Designing a minibinder against the CBM20 domain of GPCPD1 homolog 1

The target was the CBM20 domain of putative glycerophosphocholine phosphodiesterase GPCPD1 homolog 1 from Caenorhabditis elegans.

Target sequence: MDQDYKAHFKVFCSEVREWEKIHVVGSLPVLGEWNPRKSFPLTKSTDEENTFHAIVSVPSSIKEFNFRYIRVMYLDPSENNTSEPIMVLSKWETFNNARTCLIGVESQDGVARKNITDQFGS

Starting binder sequence: PPPPEDSVSDNVIIIQDNPPLVEAIRKVSQRYHLTGRQVYDWILKHGLPKSEEAVEEMGKALQ

A model of the two together, with the target as the first chain:
Amino acid sequence: MDQDYKAHFKVFCSEVREWEKIHVVGSLPVLGEWNPRKSFPLTKSTDEENTFHAIVSVPSSIKEFNFRYIRVMYLDPSENNTSEPIMVLSKWETFNNARTCLIGVESQDGVARKNITDQFGS
Amino acid sequence: PPPPEDSVSDNVIIIQDNPPLVEAIRKVSQRYHLTGRQVYDWILKHGLPKSEEAVEEMGKALQ
Repeated sequence: MDQDYKAHFKVFCSEVREWEKIHVVGSLPVLGEWNPRKSFPLTKSTDEENTFHAIVSVPSSIKEFNFRYIRVMYLDPSENNTSEPIMVLSKWETFNNARTCLIGVESQDGVARKNITDQFGS
Repeated sequence: PPPPEDSVSDNVIIIQDNPPLVEAIRKVSQRYHLTGRQVYDWILKHGLPKSEEAVEEMGKALQ
């Protein structure tokens, strides 16, 4: 039986502020289908400066997907109102075409893996 | 898809490449316990506050 692929994102961004986060938004449902509110959050690395990473499971039937990185912050000073925090999207990657990940066939003896290493905005 | 234009919706405010506006929204929203939407809308109408007096007037007006 085919298993999900693990897409390992690693992104460098020197311009990110301490109150900002990096998300990935993209064509896949798990990436929010381009809705930034449903984008996937990256985790800041404790070992490398200005580095963010995530592991995203992608159905084996998906051979290609598109994505962009975004910088966001959450404002939630009105927690008493019980609404989810509002997302302020401060930066979308601006180049003309979204990034493309092509997922190849991987080894059968473990979890299939795809490594994606990028620099924000490049 | 190309990056979206600046916009505001129920759960997302898009402010492409405008750090002073983003920081003002963060500061005022946190200080006065206002939603980012309230602060953003006020700033669009009245301009970015440039003094503590202006910030205080915004907080008073929005509470």

All structures and binding effects described here were predicted by computation, and none was measured.

1. The first variant mutated binder Val12 to Asp and Arg26 to Ile. Predicted affinity decreased sharply, and no reliable complex emerged. Val12, on a strand, had rested against target Arg37, while Arg26, on the first helix, had lain against target Trp19 and Met73. A short, branched isoleucine may lack arginine's reach across that surface, but either mutation could have been responsible. The starting design remained the incumbent, the best design so far.

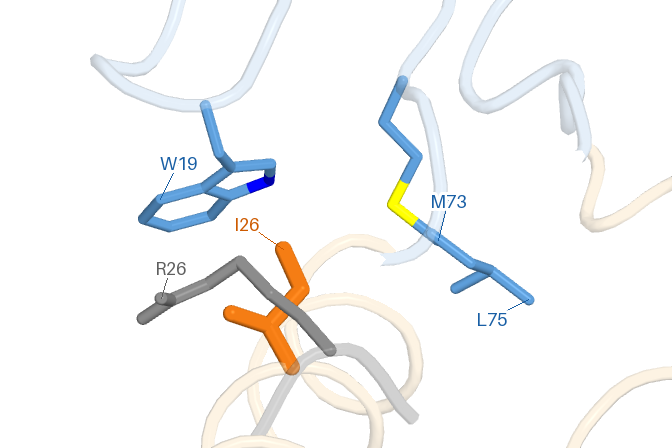
Binder Arg26 to Ile near target Trp19, Met73 and Leu75, with the old side chain gray, the new one orange and target residues blue. Only one of the repeated predictions is pictured each time, with dashes for its possible hydrogen bonds; the text follows the consensus of the predictions, so the two can differ.

2. Mutating binder Pro2 to Asp and Gln16 to Ser brought a large decrease in predicted affinity and left the binding mode uncertain. Pro2 had only grazed target Arg68, whereas Gln16 had leaned on target Lys91 and Trp92 and hydrogen-bonded to the Trp92 backbone. Serine is probably too short to do the same, although its effect was not isolated.

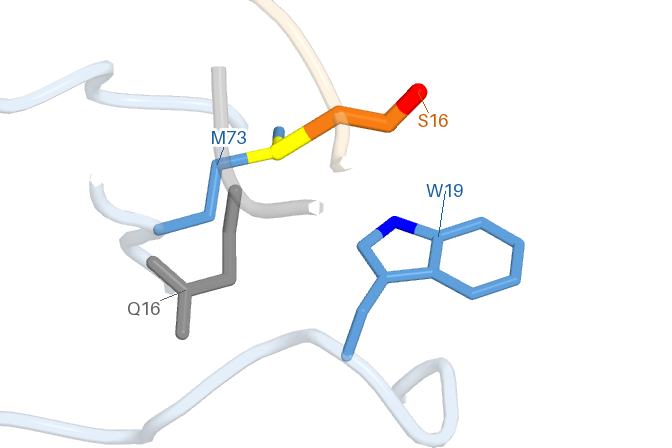
Binder Gln16 to Ser, with the old binder overlaid on the new pose and target Trp19 and Met73 drawn.

3. With binder Asp17 to Gly and His33 to Lys, both in loops, predicted affinity decreased steeply. Asp17 had formed a salt bridge with target Lys91, and His33 had just brushed target Ser78. Glycine removes the charge and loosens the backbone, but with two mutations and no trustworthy structure, the decrease could not be assigned to the salt bridge.

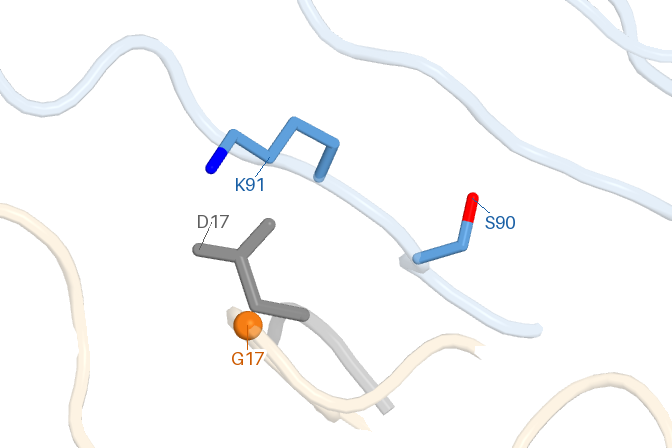
Binder Asp17 to Gly beside target Ser90 and Lys91.

4. Binder Asn11 to Val and Ile13 to Trp decreased predicted affinity greatly, and the binder could no longer be placed with confidence. The old residues had paired with a target strand through backbone hydrogen bonds, Asn11 with Met87 and Ile13 with Met87 and Leu89. The Ile13 side chain had also nestled against target Ile86 and Val88. A bulky tryptophan plausibly disrupted this pairing, though the valine may have contributed.

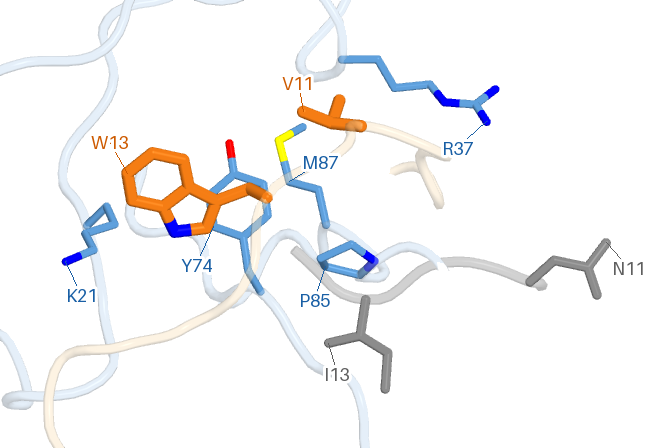
Binder Ile13 to Trp and Asn11 to Val, with the old binder overlaid on the new pose, near target Arg37, Tyr74, Pro85 and Met87.

5. The next variant combined binder Pro4 to Val, Arg31 to Lys and His33 to Arg. Predicted affinity increased greatly, making it the incumbent. None of the new side chains touched the target steadily, and position 4 lost its contact with target Trp92. The binder's N-terminal loop shifted: Pro2 settled against target Arg68, Trp92 and Thr94, while Pro1 left target Trp34 and Arg68, and Pro3 left Thr94. This exchange did not explain so large a gain.

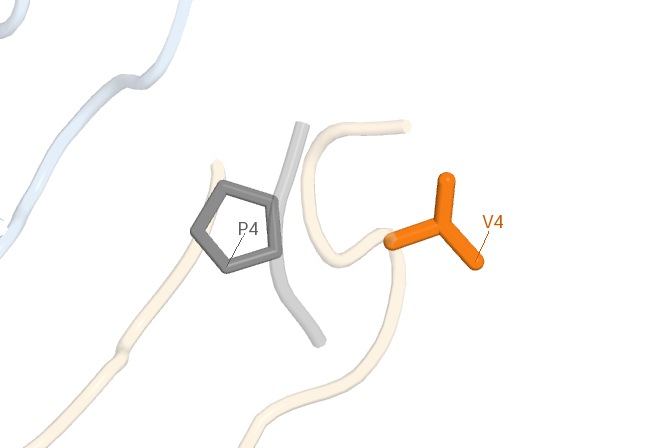
Binder Pro4 to Val, with the old binder overlaid on the new pose.

6. Binder Asn11 to Gly with Ile14 to Val left predicted affinity about the same, and the incumbent stayed. Glycine gave up a hydrogen bond to target Glu84 and contact with target Ile86 but kept the backbone bond to Met87. Valine sat against target Leu89, which isoleucine had only skimmed in the incumbent. The backbone at position 11 therefore seemed more important than its side chain.

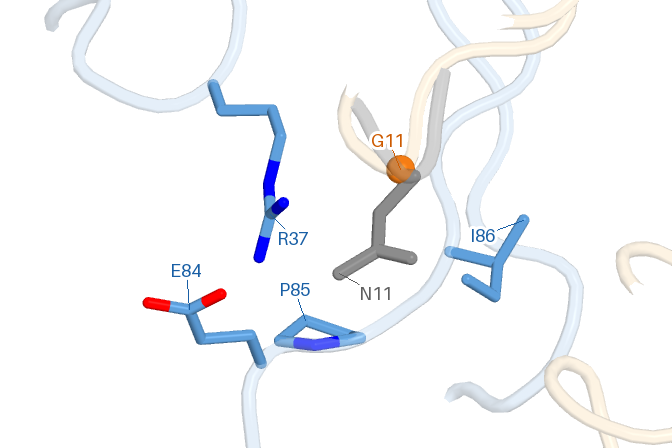
Binder Asn11 to Gly among target Arg37, Glu84, Pro85 and Ile86.

7. After binder Val4 to Pro and Ala24 to Glu, predicted affinity was essentially unchanged, so neither was kept. Pro4 regained target Trp92, binder Pro1 returned to target Trp34 and Arg68, and Pro2 released its contacts. Position 24, on the first helix, had no lasting partner before or after. Since reversing it had no evident cost, Val4 was probably not the source of the gain in variant 5.

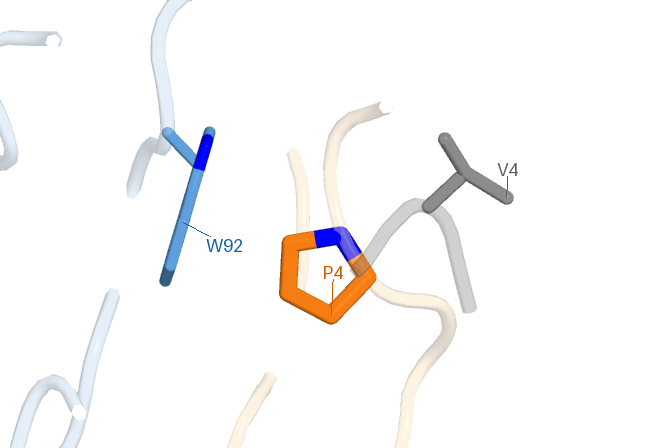
Binder Val4 to Pro near target Trp92, with the old binder overlaid on the new pose.

8. Binder Glu5 to Asn, Ser29 to Ala and Arg37 to Glu made no appreciable difference to predicted affinity and were dropped. Position 5 stayed unengaged, and position 29 still grazed target Leu75. The charge reversal on the second helix broke the salt bridge from binder Arg37 to target Glu84. That bridge appeared dispensable, unless small contact shifts at the binder's N-terminus and Asn11 compensated.

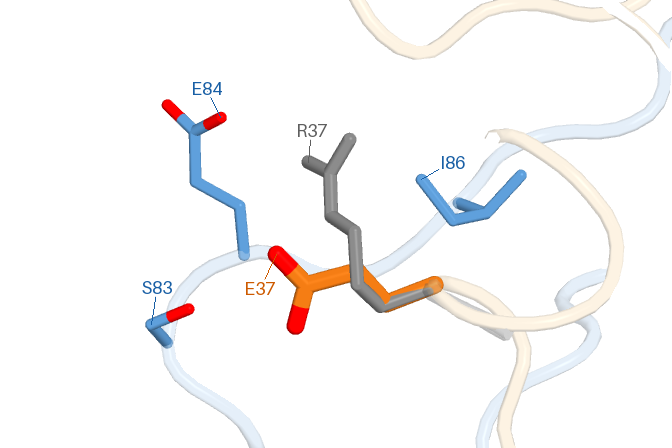
Binder Arg37 to Glu beside target Ser83, Glu84 and Ile86.

9. This variant carried binder Val12 to Trp, Asp17 to Tyr and Val22 to Tyr. A large decrease in predicted affinity followed, with no dependable bound structure. Val12 had touched target Arg37, Asp17 had bonded to target Ser90 and Lys91, and Val22 had fitted among target Trp19, Met73, Val88 and Ser90. Large aromatic rings probably crowded the interface, although no single one could be blamed.

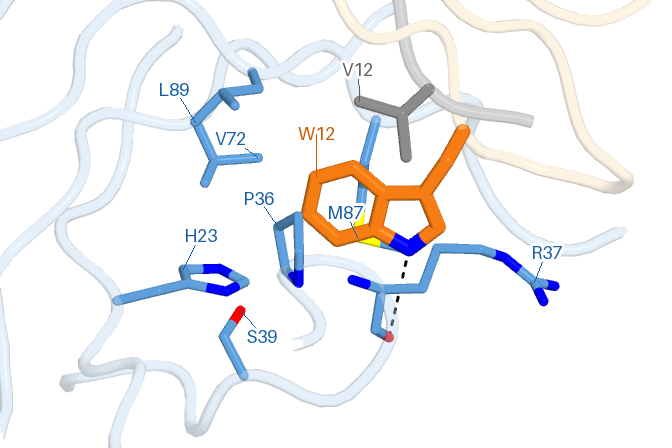
Binder Val12 to Trp, with target residues including Pro36, Arg37, Met87 and Leu89.

10. Binder Pro1 to Asn and Pro19 to Asp increased predicted affinity slightly, and both were carried forward. Position 1 had no stable contact either way. On the first helix, Pro19 had lightly touched target Arg17 and Trp19, whereas Asp19 formed a salt bridge with target Arg71. It also lay near the like charge of target Glu20, and binder Val22 lost contact with target Trp19. These costs may have offset part of the new attraction.

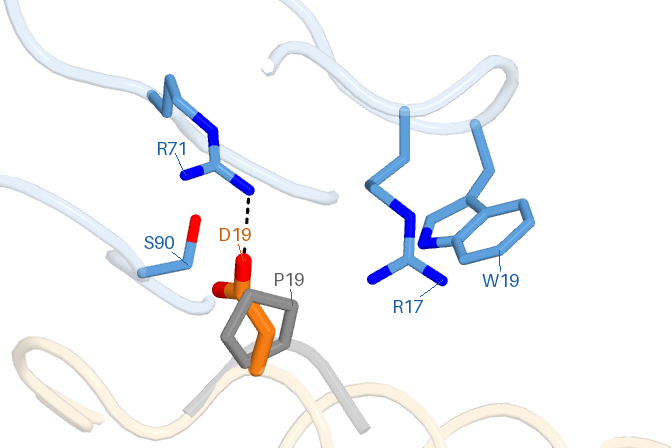
Binder Pro19 to Asp among target Arg17, Trp19, Arg71 and Ser90.

11. When binder Asn11 to Gly was paired with Pro20 to Ala, predicted affinity held steady and the incumbent stood. Glycine again kept the backbone bond to target Met87 while losing Glu84 and Ile86, and position 20 remained outside the interface. Nearby, binder Val12 gained contact with target Pro36 as binder Asp10 stopped resting on target Arg37. The result supported the reading of variant 6.

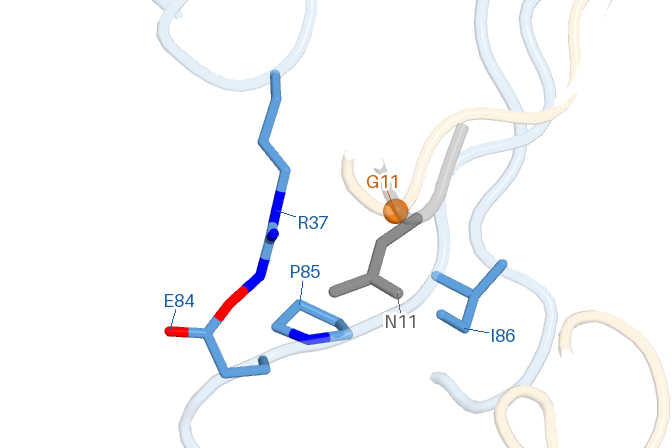
Binder Asn11 to Gly beside target Arg37, Glu84, Pro85 and Ile86.

12. Binder Asp6 to Asn and Lys27 to Glu decreased predicted affinity severely, leaving no credible complex. Neither Asp6, in the N-terminal loop, nor Lys27, on the first helix, had touched the target consistently, so the contacts offered no explanation.

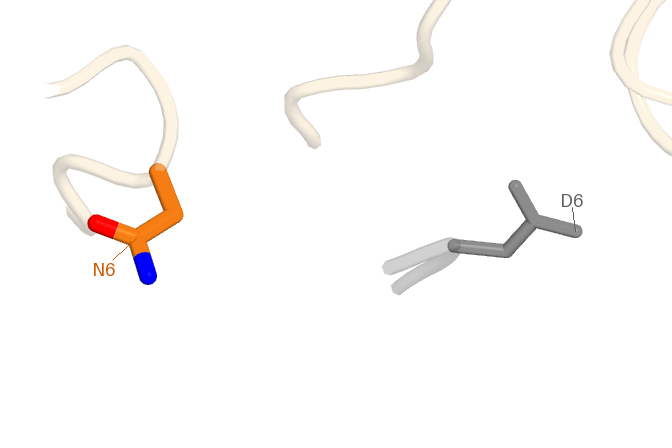
Binder Asp6 to Asn, with the old binder overlaid on the new pose.

13. With binder Ile14 to Val, His46 to Asn and Leu62 to Ile, predicted affinity scarcely moved, and none was adopted. Both branched side chains at position 14 made only glancing contact with target Leu89, and the two helical positions did not engage the target. Binder Asp10 lost its hold on target Arg37, and Pro2 its contact with target Thr94, at no apparent cost.

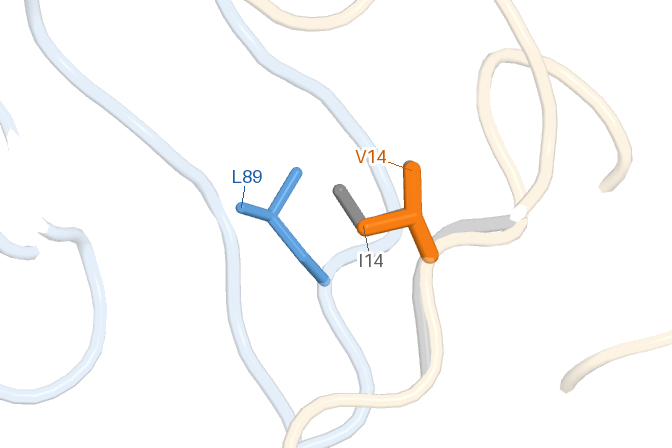
Binder Ile14 to Val next to target Leu89.

14. Binder Val4 to Pro and Ala24 to Lys gave a slight increase in predicted affinity and a new incumbent. The proline ring again lay against target Trp92. Binder Asn1 gained contact with target Trp34 and a backbone hydrogen bond to Arg68, while Pro3 reached target Thr94 and Pro2 withdrew. A similar rearrangement had been neutral in variant 7, so the difference may have come from the mutations adopted since, or from Lys24, although it had no persistent target contact.

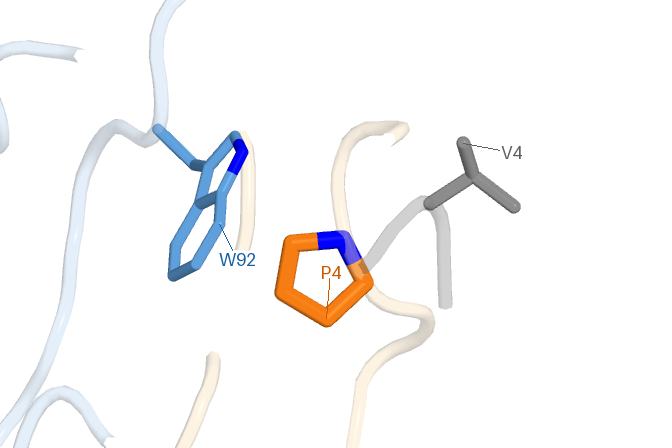
Binder Val4 to Pro beside target Trp92, with the old binder overlaid on the new pose.

15. Mutating binder Ile14 to Thr and Asp17 to Gly left predicted affinity roughly level, and the incumbent was retained. Threonine, branched like isoleucine, still met target Leu89. Glycine lost the salt bridge to target Lys91 but preserved the backbone bond to Ser90. The bridge thus seemed optional here, suggesting that the decrease in variant 3 depended on binder Lys33 or on the earlier sequence background.

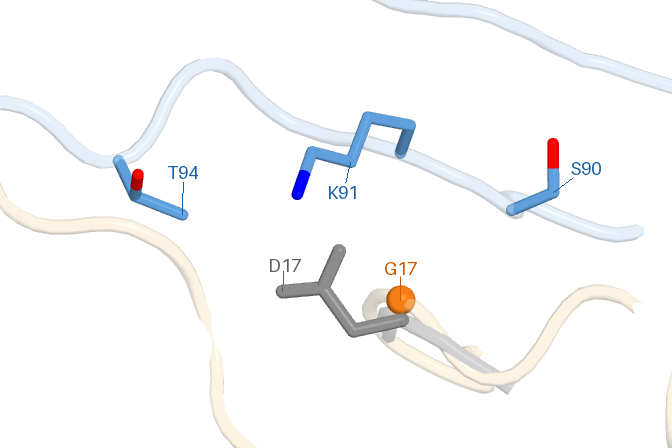
Binder Asp17 to Gly near target Ser90, Lys91 and Thr94.

16. Binder Pro2 to Leu, Glu23 to Phe and Arg26 to Met came next, and predicted affinity decreased sharply, with no well-defined binding mode. Pro2 had been marginal, but Glu23 had formed a salt bridge with target Arg17 and lain against Trp19, and Arg26 had covered target Trp19 and Met73. As in variant 1, a hydrophobic replacement of Arg26 accompanied a loss, hinting that this patch favors long, charged side chains.

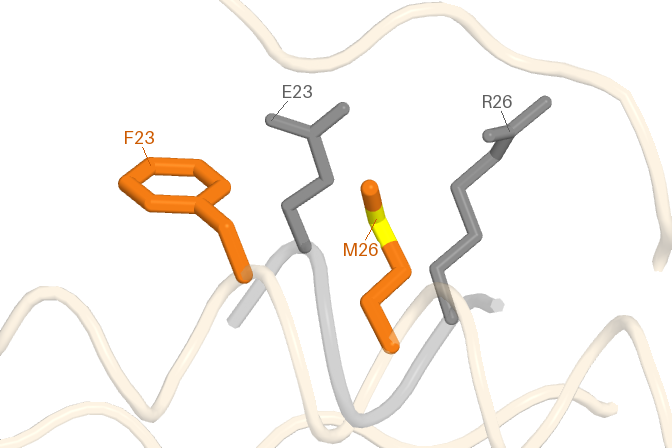
Binder Glu23 to Phe and Arg26 to Met, with the old binder overlaid on the new pose.

17. Binder Val22 to Leu with Glu23 to Leu produced a large decrease in predicted affinity and no convincing complex. Val22 had fitted against target Met73, Val88 and Ser90, where leucine may be too large. Leucine at position 23 could not replace glutamate's salt bridge to target Arg17. Both explanations agreed with variants 9 and 16, but neither was tested alone.

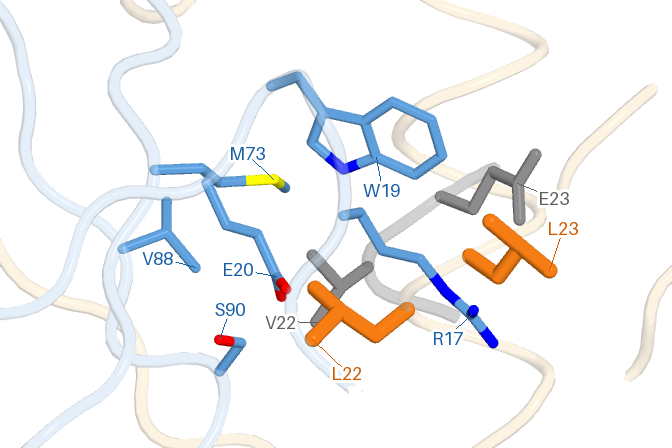
Binder Val22 to Leu and Glu23 to Leu among target Arg17, Trp19, Glu20, Met73, Val88 and Ser90.

The best design overall was variant 14, with a confidently modelled interface and a predicted affinity far above that of the start. Its net mutations were Pro1 to Asn, Pro19 to Asp, Ala24 to Lys, Arg31 to Lys and His33 to Arg.

Final binder sequence: NPPPEDSVSDNVIIIQDNDPLVEKIRKVSQKYRLTGRQVYDWILKHGLPKSEEAVEEMGKALQ

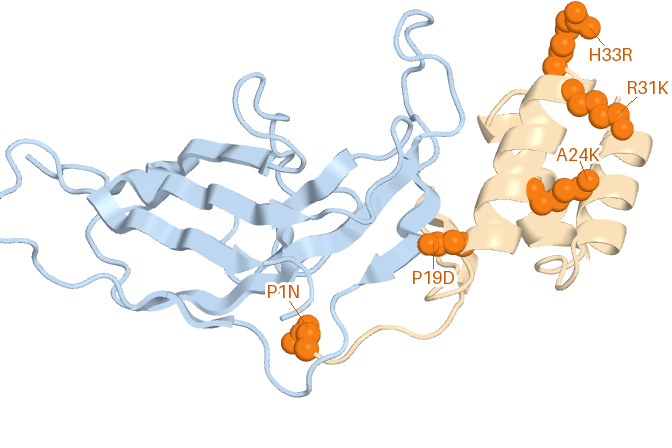
The final complex, with the target pale blue, the binder pale orange and side chains that differ from the start as orange spheres.

The predictions favored a binder whose residues 11 to 17 paired, backbone to backbone, with the target strand from Met87 to Ser90. Along this stretch, the better designs kept the branched, hydrophobic Ile13 against target Ile86 and the long, polar Gln16 against target Lys91 and Trp92. On the first helix, they kept a compact Val22 against target Met73 and Val88, an acidic Glu23 opposite target Arg17, and a long Arg26 across target Trp19 and Met73. Because mutations always came in groups, these individual preferences were inferences.

An aspartate at binder position 19, facing target Arg71, accompanied a small predicted gain, while Lys31 and Arg33 arrived with the largest one for no visible reason. In the improved designs, glycine was tolerated at binder position 11 or 17, and valine or threonine at 14. The predictions argued against bulky aromatics at binder positions 12, 13, 17 and 22, aspartate at 12, a shortened side chain at 16, leucine at 22, and hydrophobic replacements for the charged residues at 23 and 26.